# Side-chain swaps in a nanobody against a FlgD Ig-like domain protein

The target was a FlgD Ig-like domain-containing protein from unclassified Acidobacteriota.

Target sequence: MSRIARGGVGRAGAACLLAALVTCGCGPSEVLRVSTLQLGRSLNPDNSVGTHTTRFKPDDTVYLSILSDEPGYGTIAVQWRLNGQVVSEATRDVSYTRDAATEFHLQNSGGFPAGTYRVDVRINGQPAGSREFRVES

Starting nanobody, numbered sequentially along the chain: QVQLQESGGGLVQPGGSLRLSCAASGSISSKDLVGWYRQAPGKQREPVAISLNEGEIFYAEPVKGRFTISRDNAQNKVYLQMNSLKPEDTAVYYCWLYRVSSESNSWGQGTQVTVSS

The two are predicted to dock like this:
Amino acid sequence: MSRIARGGVGRAGAACLLAALVTCGCGPSEVLRVSTLQLGRSLNPDNSVGTHTTRFKPDDTVYLSILSDEPGYGTIAVQWRLNGQVVSEATRDVSYTRDAATEFHLQNSGGFPAGTYRVDVRINGQPAGSREFRVES
Amino acid sequence: QVQLQESGGGLVQPGGSLRLSCAASGSISSKDLVGWYRQAPGKQREPVAISLNEGEIFYAEPVKGRFTISRDNAQNKVYLQMNSLKPEDTAVYYCWLYRVSSESNSWGQGTQVTVSS
């Protein structure tokens, strides 16, 4: 196994190797970077949030959209917390060759209890942002 | 304030089973959340199984298919059935209640589960 991944020459438009590298056919060479986190009651067709809010009713679905302005790869992990305690979590492996929106949602057919919630985002185990919201009757 | 008391922990061999019980000192509303968390030595407390009120259940990935949370509202008890136990399941297991009416957490004292040959 040749271990050149860190010693390789990384350049704009050259993601694989060498100064004359072209990114076509190589796929994303960088870890995904979050540009913004959106919360709301709905998604647009492109997975960005349509109806933005940080206040929800118990029977709402809470949508999180993670926007990325650049190509990138990684494992996105989200933890949903109620009053400090993780009550749900999910992960998704992604590999994007352009800007993207990655959606996660929190839903419960029996309705969510009132309280202060927080969603925390990590990419490859590293913190990548968070958002606080309320559920109120 | 609801008091929670766990029982049922102990020493078990890999592949074995245990059933944890959590007795609450008062009524658990169908709207309240109940759950089990665990903490291994040197690690942070982590969720194991969360009953999100009347039906939705979250299980942590390492325990899916092996652990089952349930509740008995008539007896104010919460259970965790743990099957196919592995050494990695060794931890102190804590019962948790989120009381919706007061927006407050309650925790039990914990019960030790040790999976070792």

All structures and binding effects described here were predicted by computation, not measured.

## Design 1: N105D

With N105D, the binder was predicted to bind far less tightly than the starting design. Its N105, in the CDR3 loop, had hydrogen-bonded to the backbone of target N83, but the variant could not be placed reliably. Aspartate has asparagine's shape without its hydrogen-bond donor, so losing that donor or adding a negative charge may have been responsible.

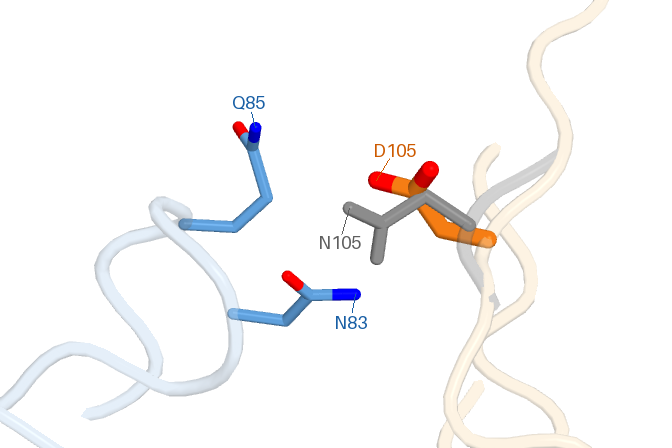
N105D laid onto the earlier pose near target N83 and Q85, with the old side chain gray, the new one orange and target residues blue. Throughout, dashed lines are the polar contacts of just the one model drawn; a bond that most other predictions lack is treated as absent in the text.

## Design 2: Y98L

The Y98L variant was predicted to be a looser binder than the start. In CDR3, Y98 had rested against target L82 and N83 and hydrogen-bonded to the backbone of A114. Leucine, shorter and lacking a hydroxyl, reached only L82. The salt bridge between binder E103 and target R134 also disappeared.

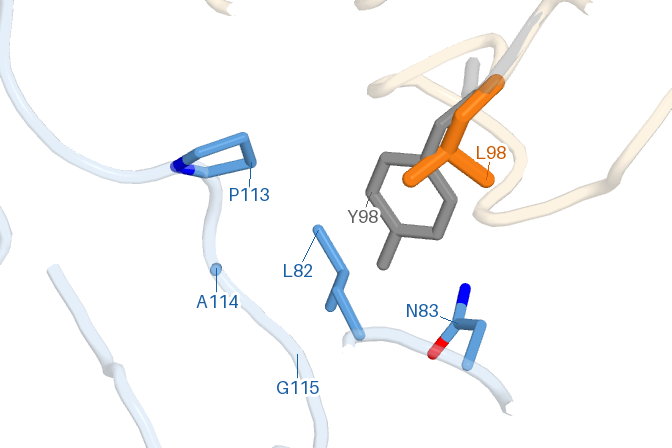
Y98L beside target L82, N83, P113 and A114.

## Design 3: F58N

F58N, compared with the starting design, produced tighter predicted binding and was carried forward. In CDR2, F58 had lain across target strand residues V87, S88 and E89. Asparagine instead hydrogen-bonded to the backbone of V87, suggesting that this stretch of strand was better served by a polar partner than by a covering ring.

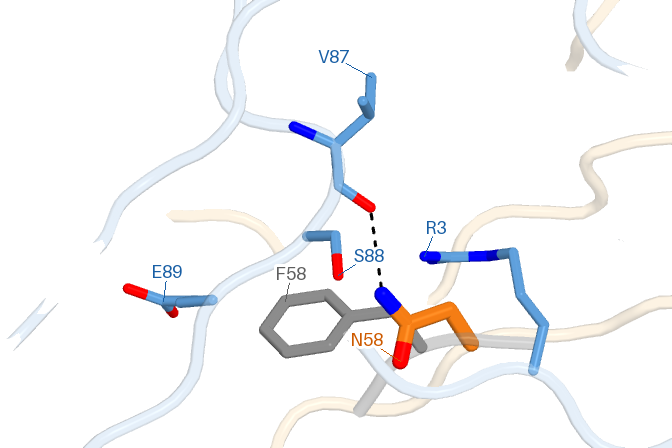
F58N beside target V87, S88 and E89.

## Design 4: Y98L

With Y98L added to F58N, the modelled binder held the target far less tightly than the best design so far. Leucine again touched only target L82, giving up tyrosine's contacts with N83, P113 and the A114 backbone. Binder E103 lost its salt bridge too, and a hydrogen bond gained between binder N53 and the target G111 backbone apparently could not compensate.

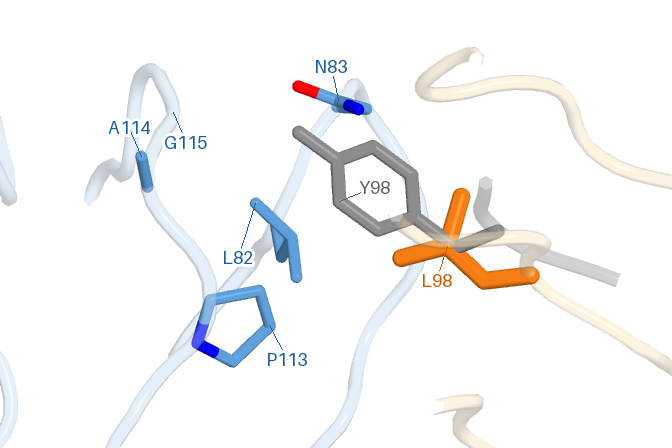
Y98L among target L82, N83, P113 and A114.

## Design 5: N105D

On the F58N background, N105D was predicted to be far looser than the best design so far. The binder shifted, and D105 hydrogen-bonded to target N108 instead of the N83 backbone. Binder E56, V100 and E103 lost contacts with target S109, P113 and N83, respectively. Both tests of this swap suggested that N105 helped hold the whole binder in position.

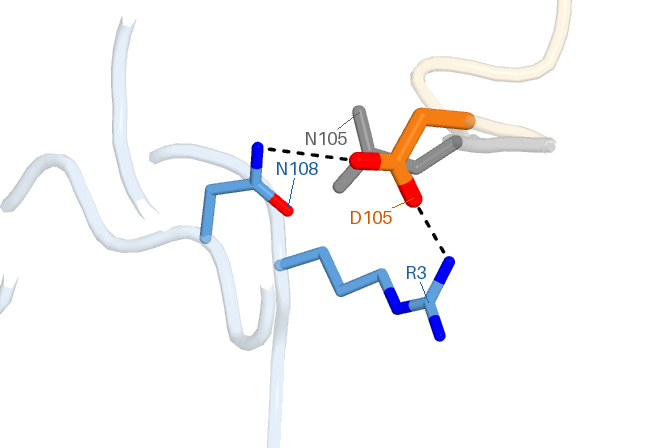
N105D near target R3 and N108, with the old binder laid onto the new pose.

## Design 6: L33V

L33V gave tighter computed binding than the best design so far and was kept alongside F58N. In CDR1, leucine had touched target P113, whereas the smaller valine touched both L82 and P113. Binder N105 gained another hydrogen bond to target N83, although binder Y98 and V100 lost contact with P113. The shorter side chain may have let the surfaces settle together more comfortably.

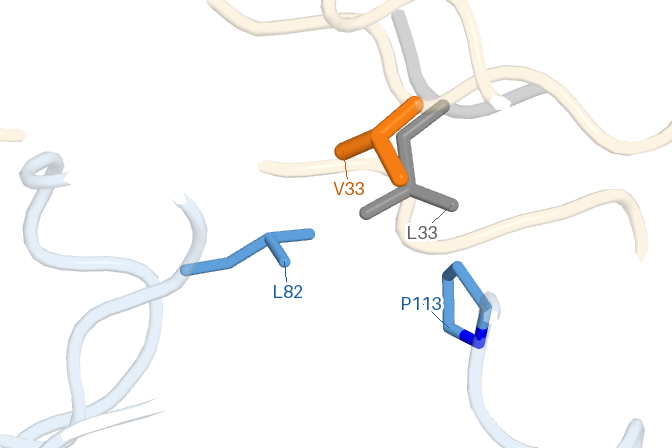
L33V beside target L82 and P113.

## Design 7: V33I+L52D+Y98F

With V33I+L52D+Y98F, the binder was expected to bind far less tightly than the best design so far, and no reliable arrangement of the complex emerged. V33I enlarged the side chain facing target L82 and P113, and L52D put a charge where leucine had met target V87 and N108. Y98F removed the hydroxyl that could bond to the target A114 backbone. Any of the three could have contributed.

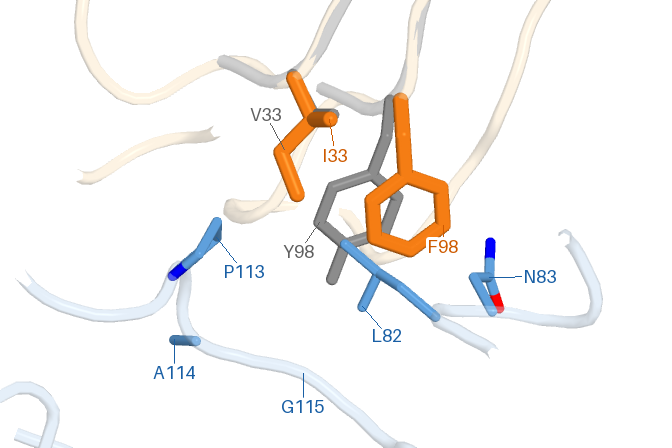
Y98F and V33I laid onto the earlier pose near target L82, N83, P113 and A114.

## Design 8: V33Y

The prediction for V33Y was far looser binding than the best design so far. Tyrosine kept valine's contacts with target L82 and P113, reached V87 and hydrogen-bonded to N108. Binder Y98 and V100 regained contact with target P113, while binder N105 lost its extra hydrogen bond to N83.

These mostly added contacts did not explain so large a drop. However, the neighbouring changes reversed those seen with L33V, hinting that bulk here altered how CDR3 sat.

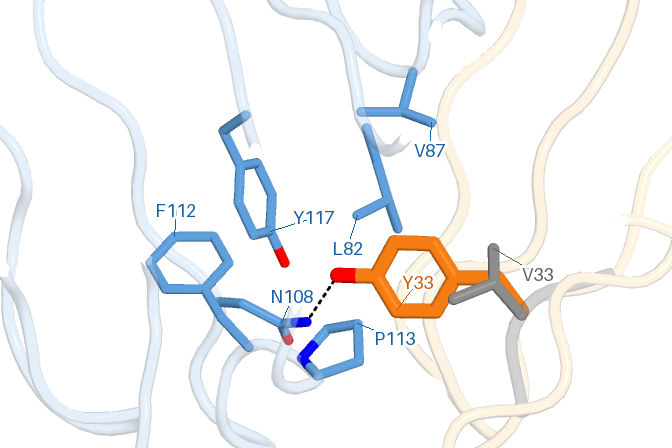
V33Y among target L82, V87, N108 and P113.

## Design 9: K31T+E56F+E103L

K31T+E56F+E103L, set against the best design so far, produced tighter predicted binding, and all three swaps were carried forward. In CDR2, E56 had touched target M1 and N108, whereas phenylalanine nestled against L106, N108 and F112. Binder N58 gained a hydrogen bond to target S88, and binder L52 lost contact with N108.

In CDR1, K31 had only grazed target P113, and threonine made no lasting contact. In CDR3, E103L gave up the salt bridge to target R134 but kept its backbone hydrogen bond to N83. The new hydrophobic packing at position 56 was a plausible source of the gain, though no variant isolated it.

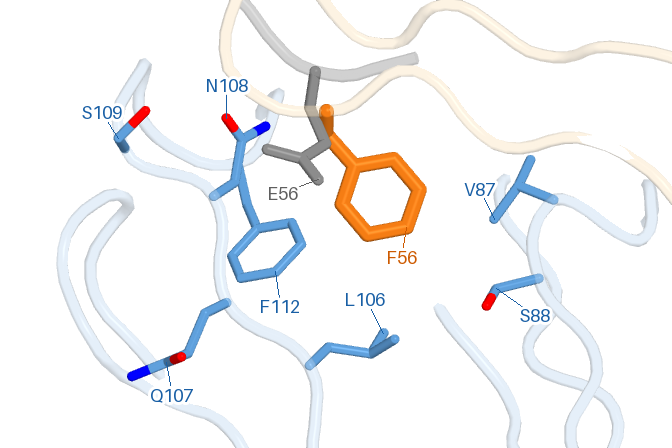
E56F beside target L106, N108 and F112.

## Design 10: F56L+Y98T+N105L

With F56L+Y98T+N105L, the binder was predicted to bind far less tightly than the best design so far and had no dependable placement. The swaps removed the ring facing target L106 and F112, the tyrosine reaching A114 and the amide bonding to N83. Their separate costs could not be untangled.

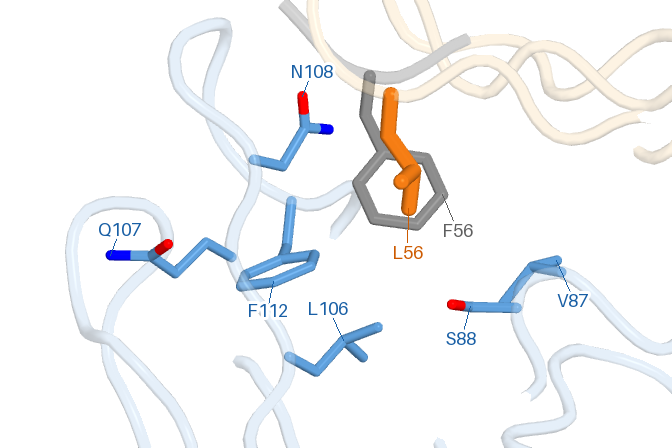
F56L near target L106, N108 and F112.

## Design 11: G55L

The G55L variant was computed to be looser than the best design so far. In CDR2, G55 had brushed the target loop at N108, S109 and G110, and leucine found no stable contact. Binder F56 lost its packing against target L106, and binder N58 lost its hydrogen bond to S88. Adding a side chain may have distorted CDR2.

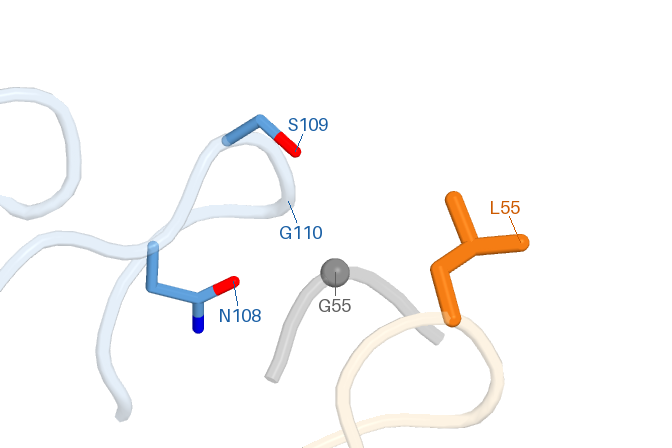
G55L near target N108, S109 and G110.

## Design 12: G55R

G55R produced looser predicted binding than the best design so far. Arginine only skimmed target G110. The same F56 and N58 contacts disappeared, along with the packing of binder N53 against G110. Similar losses from such different side chains suggested that CDR2 relied on glycine's small size or backbone freedom.

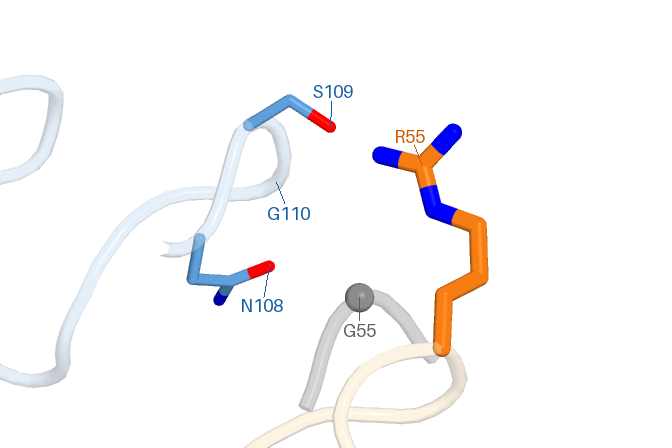
G55R near target N108, S109 and G110.

## Design 13: F56Y+Y98M+N105R

With F56Y+Y98M+N105R, modelled binding was far weaker than for the best design so far. Binder Y56 hydrogen-bonded to target S88 and still touched N108, but left L106 and F112. Binder M98 retained only target L82, as leucine had, and R105 kept only the bond to the N83 backbone.

Elsewhere, binder Y37 and N58 gained hydrogen bonds, while V33 and L52 lost target P113 and W96 lost target V87. The new polar contacts seemed a poor trade for that packing, though no single swap could be blamed.

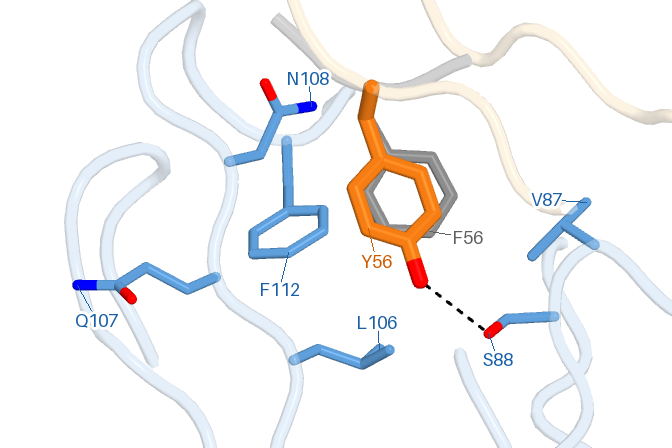
F56Y among target S88, L106, N108 and F112.

## Design 14: L52N

L52N was predicted to leave the binder far looser than the best design so far. In CDR2, L52 had sat against target V87, F112 and P113, and the variant could not be positioned with confidence. Asparagine is close to leucine in size, so its polarity probably suited this hydrophobic patch poorly, a reading also consistent with L52D in design 7.

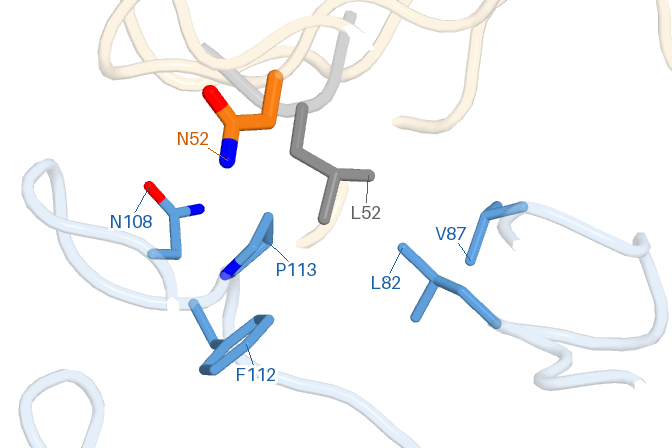
L52N laid onto the earlier pose near target V87, F112 and P113.

## Design 15: S104R

S104R, compared with the best design so far, produced roughly equivalent predicted binding and was not kept. Serine and arginine alike only grazed target N83, so this CDR3 position probably had room to spare. A contact gained between binder V33 and target L82 made no evident difference.

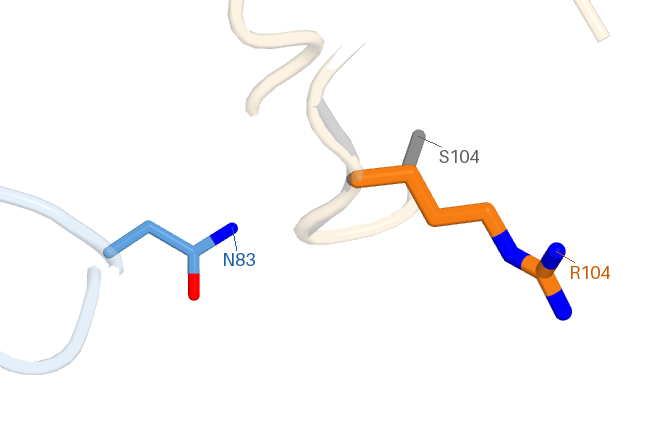
S104R beside target N83.

## The final design and what the predictions favored

The overall best was design 9, carrying K31T+L33V+E56F+F58N+E103L. It was predicted to bind far more tightly than the start, with a confidently modelled interface.

Final sequence: QVQLQESGGGLVQPGGSLRLSCAASGSISSTDVVGWYRQAPGKQREPVAISLNEGFINYAEPVKGRFTISRDNAQNKVYLQMNSLKPEDTAVYYCWLYRVSSLSNSWGQGTQVTVSS

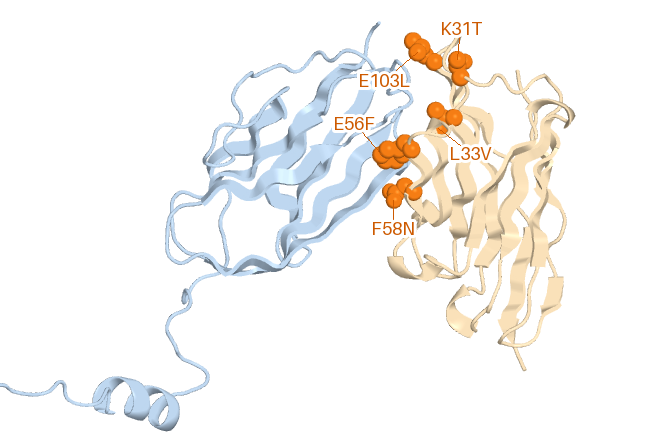
The whole final complex, with the target pale blue, the binder pale orange and side chains that differ from the start as orange spheres.

The predictions favored hydrophobic packing bordered by well-placed hydrogen bonds. On the binder, that meant a compact valine at 33 against target P113 and leucine at 52 against V87, F112 and P113. Phenylalanine at 56 probably helped by covering target L106 and F112. Binder Y98 supplied reach and a hydroxyl for the target A114 backbone, while asparagines at 58 and 105 bonded to the backbones of target V87 and N83. Binder Y37, P47, I50, W96 and W107 lined the target strand from Q85 to V87, and binder N53 bonded to the loop around G110, but none of these was varied.

The predictions argued against bulk at binder position 33, polarity at 52, replacing glycine at 55, a shorter nonaromatic residue at 98 and aspartate at 105. They tolerated arginine at 104 and, alongside other swaps, the loss of charge at 31 and 103.